The target is a putative transcriptional regulator from Spongiibacter.

Target sequence: MELIRARSRHNALPQLGELELALLELLWQKPGSDVKALASALTPERRPSISTLQSTVERLHRKNLLDRSKQGHAYVYTPVVKRGELMGRLIGDVINALHDGPTETILSGFVNAAASIDNDSLDRLKLLIDKHETNRRNA

Starting minibinder sequence: SLKAEYNIMYPLYLIYLLILNEGLDEAREAGDEEATERVENRIEKAREAFAKYRKNYEEKMRALQ

Predicted structure:
């Protein structure tokens, strides 16, 4: 009975890859970029093939994180989520994982490691977690 | 338990990168070249630290098979 009902597969929530995040960051800076522009914005050591970039932006589009539109000869891509909205989704993933197990030690370990790099970012992270715990996701 | 740890560490890593990139945007907009370089270095250090963690995690997961 695996007919046409497999249109929407939510069984494995696809995690956001590092390249996907990097492309979202570029597109928040320059909405409406095409793949060539995205390739040019990446450093050479982080620049995959055009084919890989194309498949990555199409994957982001399928995840409903980008809209696309045809502008002449190429698709251009625009984020449909803001950075804050994506952060909220990721914070939700952390909180759900904490509910599934006693992982306070892991969170403390991450906080200590991040503090050795940057205290300001750690303070922002604490605020986001506090905000999300009172957020509508639990309502 | 290893998988449960990864499921917390990876989204935390992504959140940390998002925060750092927000700071990078602020530094660039201010024209503060020293702050820009400092935040770029922090991003690279975060990537290196997580890449090391991920490799160790992957090795441990393969050893459980």
């Amino acid at each position: 009975m695996e007919l046409i009902r497999a249109r929407s597969r939510h069984n494995a929530l696809p995690q956001l890859g590092e390249l996907e995040l990097a492309l979202l960051e570029l597109l928040w800076q320059k909405p409406g970029s095409d793949v060539k522009a995205l390739a040019s914005a990446l450093t050479p050591e982080r620049r995959p093939s055009i084919s890989t970039l194309q498949s990555t932006v199409e994957r982001l589009h399928r995840k409903n994180l980008l809209d696309r539109s045809k502008q002449g000869h190429a698709y251009v891509y625009t984020p449909v989520v803001k950075r804050g909205e994506l952060m909220g989704r990721l914070i939700g993933d952390v909180i759900n994982a904490l509910h599934d197990g006693p992982t306070e030690t892991i969170l403390s370990g991450f906080v200590n490691a991040a503090a050795s790099i940057d205290n300001d970012s750690l303070d922002r992270l604490k605020l986001l977690i506090d905000k999300h715990e009172t957020n509508r996701r639990n309502a | 338990s290893l998988k449960a740890e990864y499921n917390i560490m990876y989204p935390l890593y992504l959140i940390y990168l998002l925060i750092l990139n927000e700071g990078l945007d602020e530094a660039r907009e201010a024209g503060d070249e020293e702050a820009t370089e400092r935040v770029e270095n922090r991003i690279e250090k975060a990537r290196e630290a997580f890449a090391k963690y991920r490799k160790n995690y992957e090795e441990k997961m393969r050893a459980l098979q």

All structures and binding outcomes here come from computed models of the complex, not from measurements.

## Variant 1: Leu18→His and Leu20→Asn

In the binder's first helix, Leu18 nestles among target Leu21, Trp28, Arg83, Leu86 and Met87, while Leu20 grazes target Asp118 and Ser121. Modeled together, the edits appear to impair binding severely, so the starting design remains the reference, the best design so far.

The variant cannot be placed reliably on the target, leaving its contacts unknown. A polar histidine probably suits Leu18's largely hydrophobic pocket poorly, but Asn20 may also contribute.

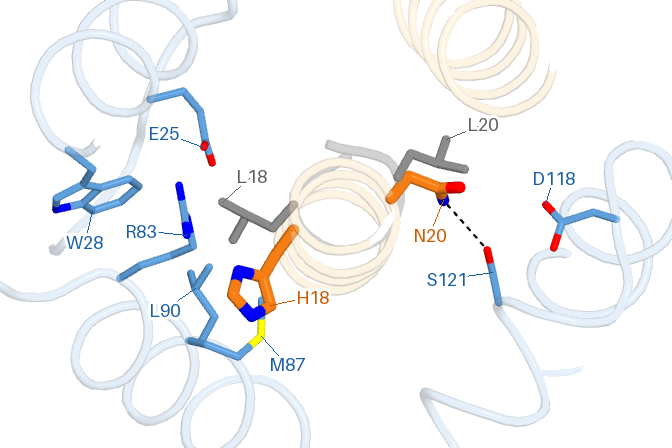
Leu18→His and Leu20→Asn near target Trp28, Arg83, Met87, Asp118 and Ser121, with old side chains gray, new ones orange and target residues blue. Each close-up shows one of several predicted models, with close polar atoms joined by dashes; the discussion ignores those that don't recur across predictions.

## Variant 2: Arg42→Ser

Arg42, in the binder's second helix, lies against target Ile117, hydrogen-bonds to its backbone and forms a salt bridge with target Asp118. After the edit, the binder is predicted to bind tighter, and this variant becomes the reference.

Ser42 keeps the backbone bond and hydrogen-bonds to Asp118. Binder Tyr16 gains hydrogen bonds to the backbone of target Ala114 and Asp118, and binder Leu20 settles against Asp118. The shorter side chain may let this stretch of the target sit closer.

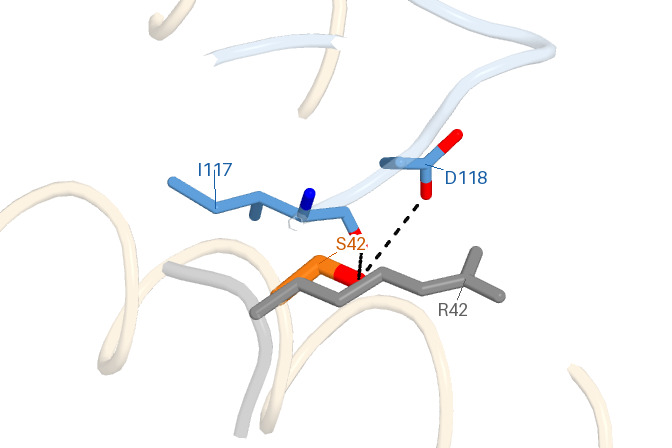
Arg42→Ser beside target Ile117 and Asp118.

## Variant 3: Ile19→Leu and Ala49→Leu

Binder Ile19, in the first helix, touches target Ser121, Arg124, Leu125 and Leu128; Ala49, in the second, only brushes target Ile117. The edits are expected to leave the binder about as potent at binding as the reference, and neither is kept.

Leu19 trades target Ser121 for Met87, and Leu49 reaches target Ala113 and Ile117. Binder Ser42, however, loses its hold on target Asp118, so gains and losses may cancel.

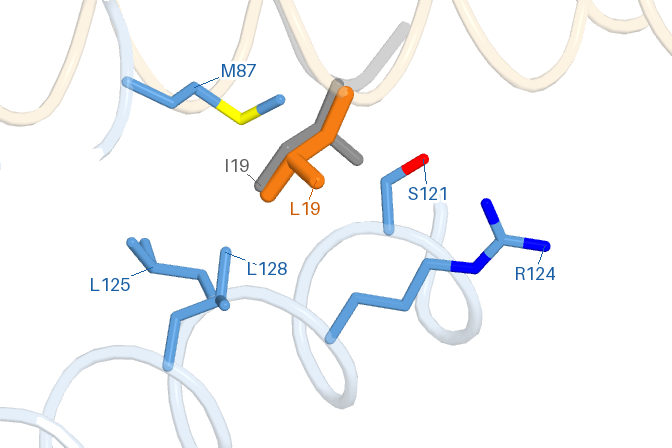
Ile19→Leu among target Met87, Ser121, Arg124, Leu125 and Leu128.

## Variant 4: Pro11→Lys and Gly23→Arg

Along the binder's first helix, Pro11 rests on target Val94 and Gly23 scarcely reaches target Arg124. In the model, this pair appears to enhance binding, and both edits enter the reference.

Lys11 retains the Val94 contact and adds a salt bridge to target Asp93. Arg23 pairs with target Asp118 and Asp120 and hydrogen-bonds to Ser121, despite lying near the positive Arg124. Matching these acidic patches plausibly helps, as might replacing two poor helix formers, though neither edit can be credited alone.

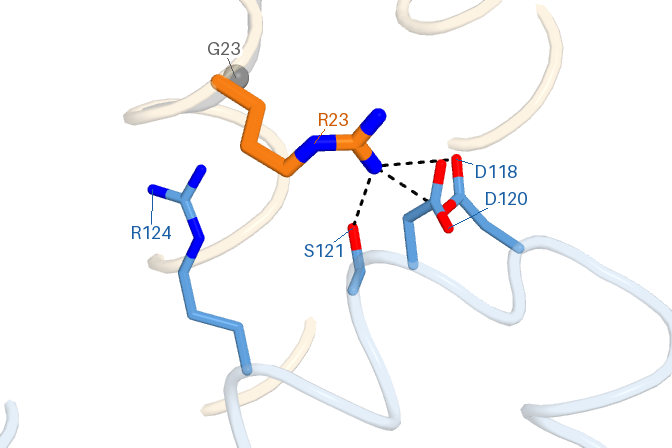
Gly23→Arg with target Asp118, Asp120, Ser121 and Arg124.

## Variant 5: Leu20→Phe

Binder Leu20 sits against target Asp118 and Ser121. With phenylalanine there, the binder is predicted to bind far more loosely, and leucine stays.

Phe20 touches only Ser121. Binder Ile15 also loses target Leu125, and binder Tyr16 loses its hydrogen bonds to the target backbone. Losses this widespread suggest that the ring fits poorly and shifts the helix.

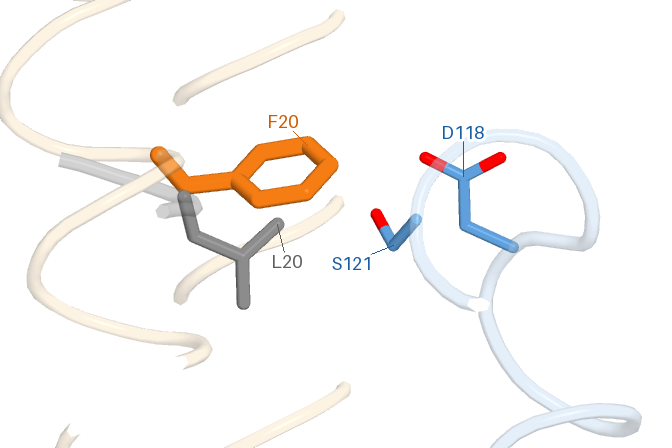
Leu20→Phe beside target Asp118 and Ser121.

## Variant 6: Tyr16→Trp

Tyr16, in the binder's first helix, contacts target Phe110, Ala114, Ser121 and Leu122, and hydrogen-bonds to the backbone of Ala114 and Asp118. Tryptophan is computed to leave binding potency about level with the reference, and is not adopted.

Trp16 lies against target Phe110, Ala114, Ile117 and Asp118 without those hydrogen bonds. Aromatic packing may therefore matter more here than the hydroxyl does.

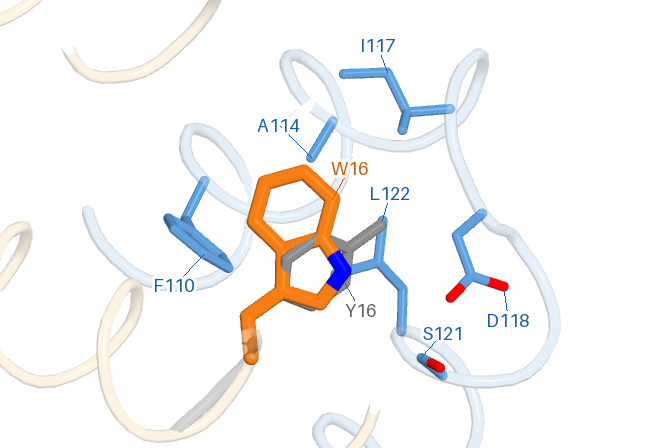
Tyr16→Trp among target Phe110, Ala114, Ile117, Asp118, Ser121 and Leu122.

## Variant 7: Ile8→Trp and Glu26→Gln

Early in the binder's first helix, Ile8 touches target Ala97, Leu98 and Ile106; much farther along, Glu26 forms a salt bridge with target Arg124. When modeled, the edits appear to weaken binding greatly, and the reference stands.

Trp8 adds contacts with target Val94, Pro102 and Leu107, including a hydrogen bond to the Val94 backbone. Gln26 has no lasting partner, and binder Arg23 parts from target Arg124. Either the bulky ring or the lost salt bridge could be responsible; extra contacts alone do not guarantee a better design.

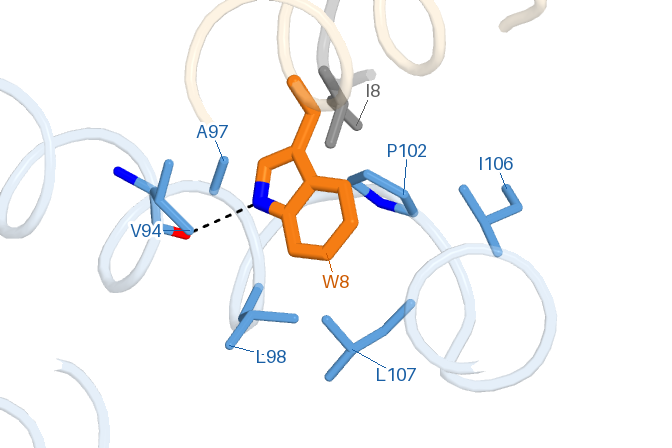
Ile8→Trp among target Val94, Ala97, Leu98, Pro102, Ile106 and Leu107.

## Variant 8: Arg23→Glu

Binder Arg23 pairs with target Asp118 and Asp120, hydrogen-bonds to Ser121 and leans on Arg124. After the charge reversal, the binder is expected to bind more loosely, so arginine remains.

Glu23 keeps the Ser121 bond and forms a salt bridge with Arg124, but gives up both aspartates. A negative charge near that acidic pair probably costs more than the new bridge returns.

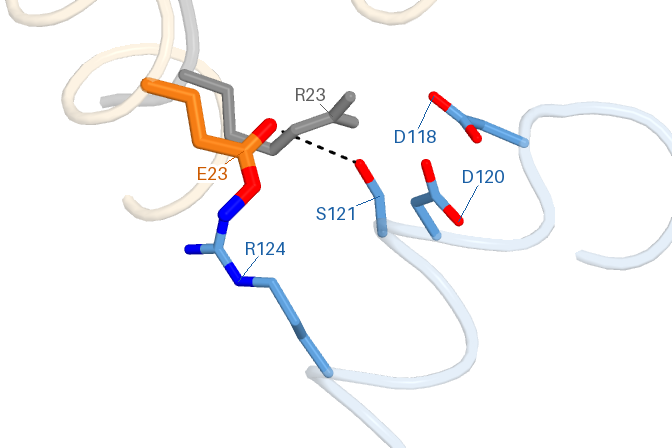
Arg23→Glu with target Asp118, Asp120, Ser121 and Arg124.

## Variant 9: Ile15→Ala and Arg23→Gln

Ile15, in the binder's first helix, fits against target Leu90, Ile91 and Leu125, while binder Arg23 engages target Asp118, Asp120, Ser121 and Arg124. The edits are predicted to render the binder much less potent at binding than the reference, and both are dropped.

Ala15 only skims its hydrophobic patch. Gln23 still hydrogen-bonds to Ser121 but makes no salt bridges. An underfilled pocket is a likely cause, although the lost charge may share the blame.

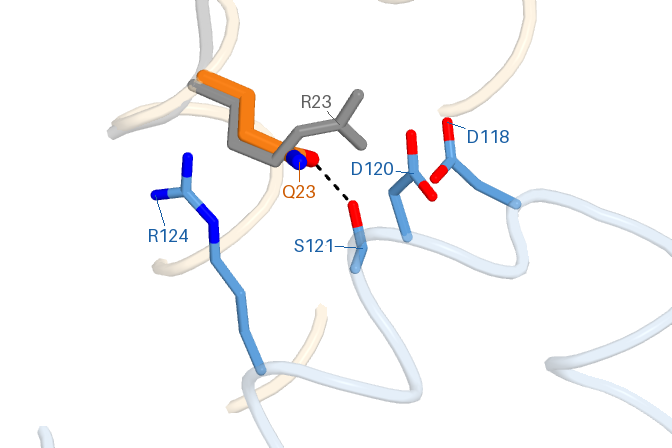
Arg23→Gln near target Asp118, Asp120, Ser121 and Arg124.

## Variant 10: Leu14→Arg and Glu22→Tyr

On the binder's first helix, Leu14 touches target Leu16, and Glu22 rests on target Arg83 while forming a salt bridge with target Arg124. This modeled pair appears to impair binding sharply, leaving the reference unchanged.

No dependable bound arrangement emerges, so contacts cannot explain the result. Placing a charge against a hydrophobic surface and removing an acid from between two arginines could each be costly.

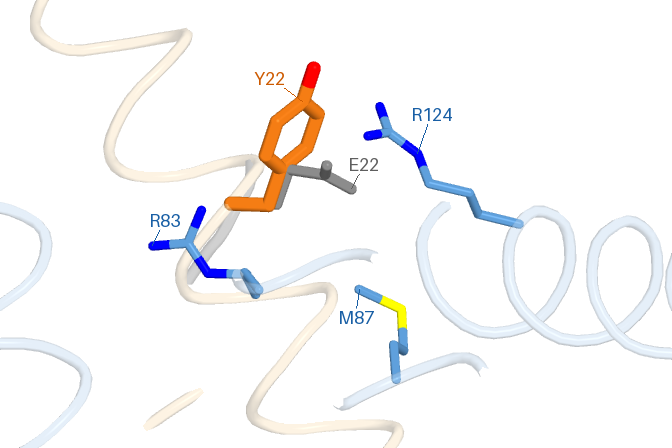
Glu22→Tyr, overlaid on the reference's pose, with target Arg83, Met87 and Arg124.

## Variant 11: Arg23→His

Binder Arg23 bridges to target Asp118 and Asp120 and also contacts Ser121 and Arg124. After this edit, the binder is predicted to bind much as before, and the reference keeps arginine.

His23 touches Asp120 and hydrogen-bonds to Ser121. Arginine's salt bridges disappear, as do those from binder Glu22 and Glu26 to target Arg124. Given the glutamate result, avoiding negative charge at position 23 may matter more than supplying positive charge.

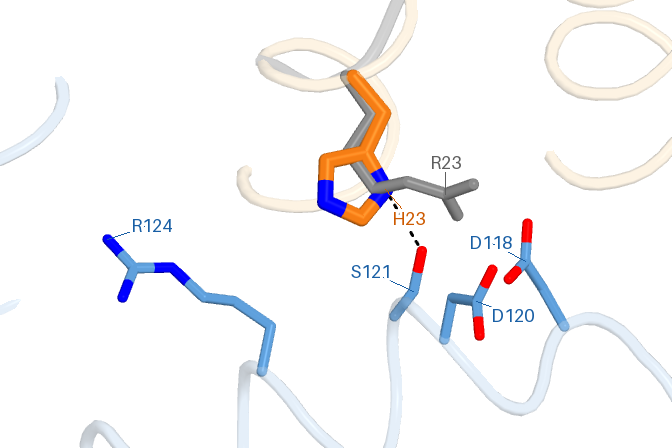
Arg23→His beside target Asp118, Asp120, Ser121 and Arg124.

## Variant 12: Glu5→Ala and Leu20→Met

Glu5, near the start of the binder's first helix, touches target Ile106, and binder Leu20 meets target Asp118 and Ser121. The edits are computed to make the binder far less potent at binding than the reference, and neither carries forward.

Ala5 still reaches Ile106, but Met20 loses Ser121. Binder Tyr16 loses target Leu122 and its hydrogen bonds to the target backbone. The resemblance to Leu20→Phe suggests that leucine's shape helps seat this region, though Ala5 may play a part.

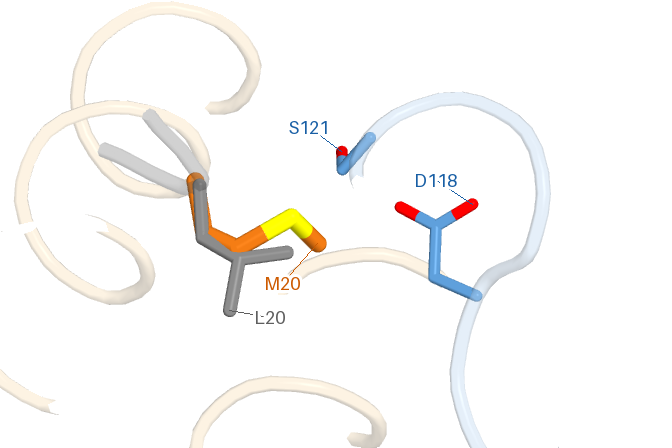
Leu20→Met next to target Asp118 and Ser121.

## Variant 13: Ile8→Val

Binder Ile8 contacts target Ala97, Leu98 and Ile106. What is modeled here is a side chain one carbon smaller, and it appears to leave binding essentially unaffected. Isoleucine stays.

Val8 retains only Ile106, which suggests that the Ala97 and Leu98 contacts are dispensable.

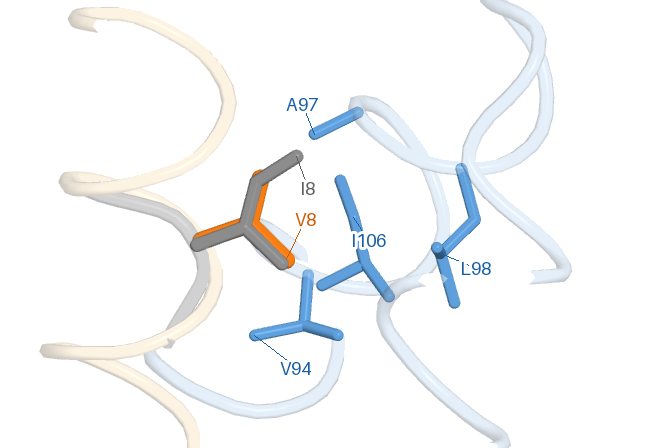
Ile8→Val among target Val94, Ala97, Leu98 and Ile106.

## Variant 14: Ile8→His and Arg23→His

Binder Ile8 faces the hydrophobic target residues Ala97, Leu98 and Ile106, while binder Arg23 pairs with target Asp118 and Asp120. After both edits, the binder is expected to bind much more loosely, and the reference holds.

His8 touches Ala97 and Ile106, and His23 again meets target Asp120 and Ser121. Because Arg23→His alone changes little, His8 is the likelier cause, perhaps because a polar ring suits this nonpolar patch poorly.

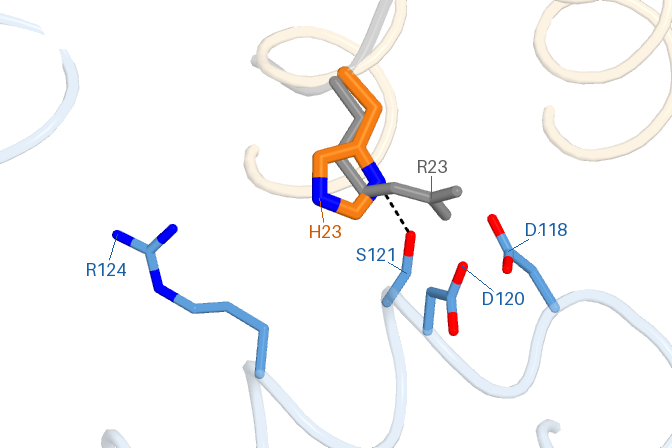
Arg23→His with target Asp118, Asp120, Ser121 and Arg124.

## Variant 15: Ile15→Pro and Tyr16→Phe

Binder Ile15 lies against target Leu90, Ile91 and Leu125. Its neighbor Tyr16 touches target Phe110, Ala114, Ser121 and Leu122 and hydrogen-bonds to the target backbone. The edits are predicted to render the binder more potent at binding, and this variant becomes the reference.

Unlike alanine, Pro15 preserves isoleucine's contacts. Phe16 gives up the hydrogen bonds but adds target Ile117. Binder Leu12 and Leu14 gain target Leu107 and Leu90, respectively, while binder Ile8 loses target Ala97 and Leu98, and binder Lys11 loses its salt bridge.

Proline usually disrupts helices, but here the pair may reseat the helix for better hydrophobic packing. The two contributions cannot be separated.

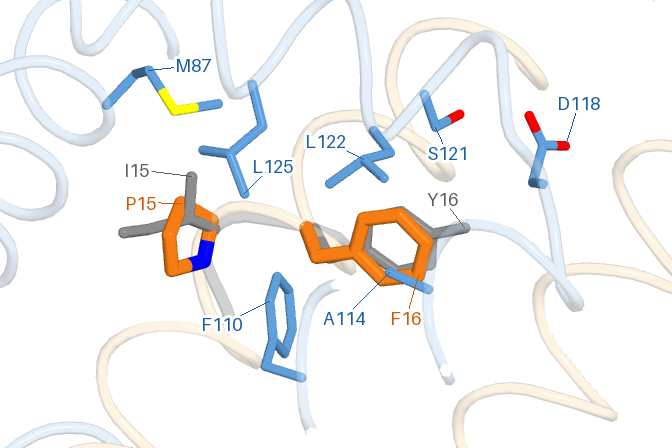
Ile15→Pro and Tyr16→Phe among target Met87, Phe110, Ala114, Ser121, Leu122 and Leu125.

## Variant 16: Tyr6→Phe

Tyr6, early in the binder's first helix, has no persistent contact with the target. Removing its hydroxyl in the model appears to leave binding about the same, and the edit is not kept.

Phe6 finds no regular partner either, which probably explains the indifference.

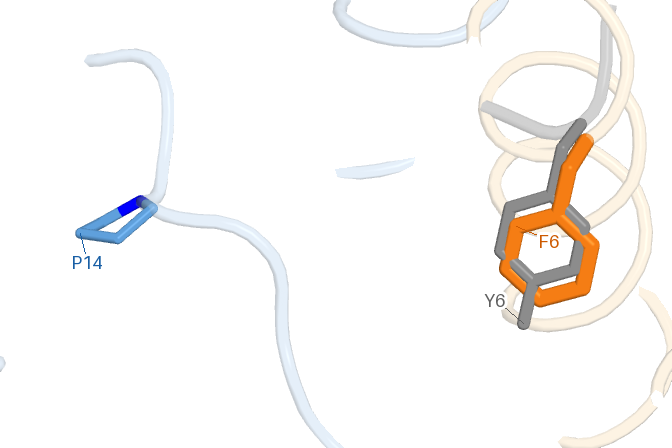
Tyr6→Phe with target Pro14.

## Variant 17: Ile19→Met and Ser42→Arg

Binder Ile19 touches target Met87, Ser121, Arg124, Leu125 and Leu128, and binder Ser42 hydrogen-bonds to target Asp118 and the Ile117 backbone. After the edits, the binder is predicted to bind more loosely, so both are discarded.

Met19 loses both leucines, and binder Glu22 loses target Arg83 and Arg124, although Arg42 regains its salt bridge to Asp118. Poorer hydrophobic packing and the reversal of the favorable Arg42→Ser edit may both contribute.

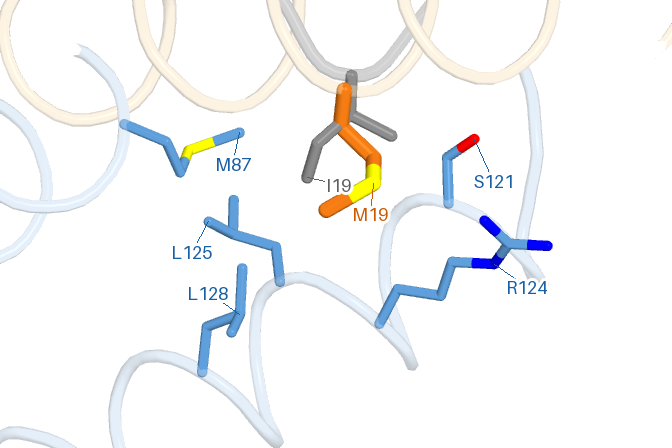
Ile19→Met among target Met87, Ser121, Arg124, Leu125 and Leu128.

## Variant 18: Lys45→Ala

Lys45, in the binder's second helix, leans on target Ile117. Alanine is expected to leave the binder about as potent at binding as the reference, which keeps lysine.

Ala45 still touches Ile117, so this contact probably needs neither lysine's length nor its charge.

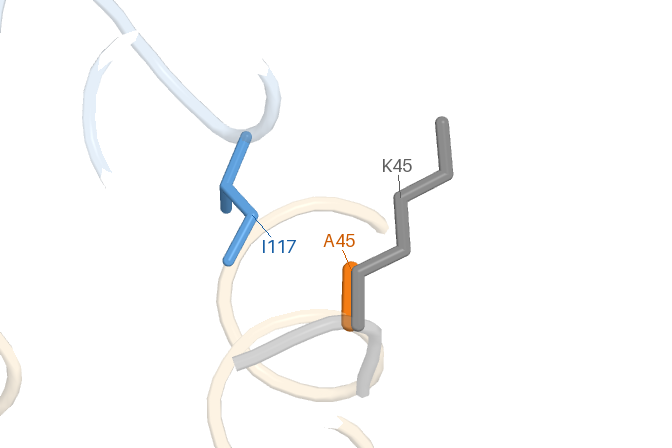
Lys45→Ala beside target Ile117.

## What this target wants

The best design overall is variant 15, which carries Pro11→Lys, Ile15→Pro, Tyr16→Phe, Gly23→Arg and Arg42→Ser. Its interface is modeled with confidence, and it is predicted to bind far better than the starting design.

Final sequence: SLKAEYNIMYKLYLPFLLILNERLDEAREAGDEEATERVENSIEKAREAFAKYRKNYEEKMRALQ

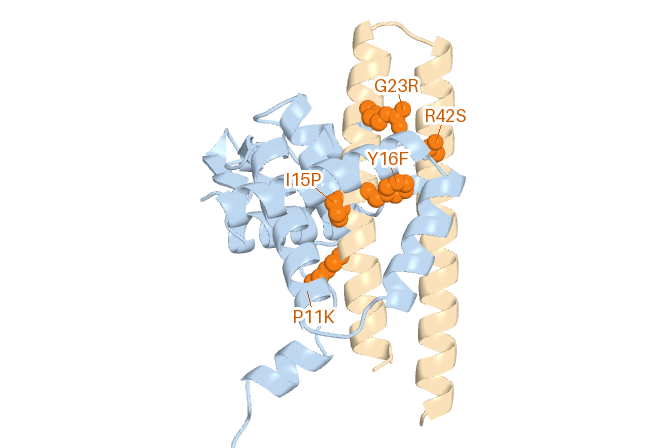
The whole final complex, with the target pale blue, the binder pale orange and side chains that differ from the start as orange spheres.

The predictions favor a hydrophobic face along the binder's first helix, built from Leu12, Leu14, Pro15, Phe16, Leu18 and Ile19. Position 15 seems to need enough bulk to meet target Leu90, Ile91 and Leu125, and position 16 suits an aromatic ring against target Phe110 and Ala114. Isoleucine or leucine serves at 19, and isoleucine or valine at 8. Leucine is favored at 20, where every replacement tried belongs to a variant with much weaker predicted binding.

Around that face, the models favor polar partners for target Asp118, Asp120 and Ser121: a small serine at binder position 42, and arginine or histidine at 23. The best design also places Lys11 by target Asp93, and keeps binder Glu22, Asp25 and Glu26 facing target Arg83 and Arg124.

The clearest things to avoid, according to the predictions, are phenylalanine at binder position 20 and a negative charge at 23. With less certainty, because the edits come in pairs, the models also disfavor tryptophan or histidine at 8, polar or charged residues at 14 and 18, alanine at 15, methionine at 19 or 20, and replacing the acids at 22 and 26.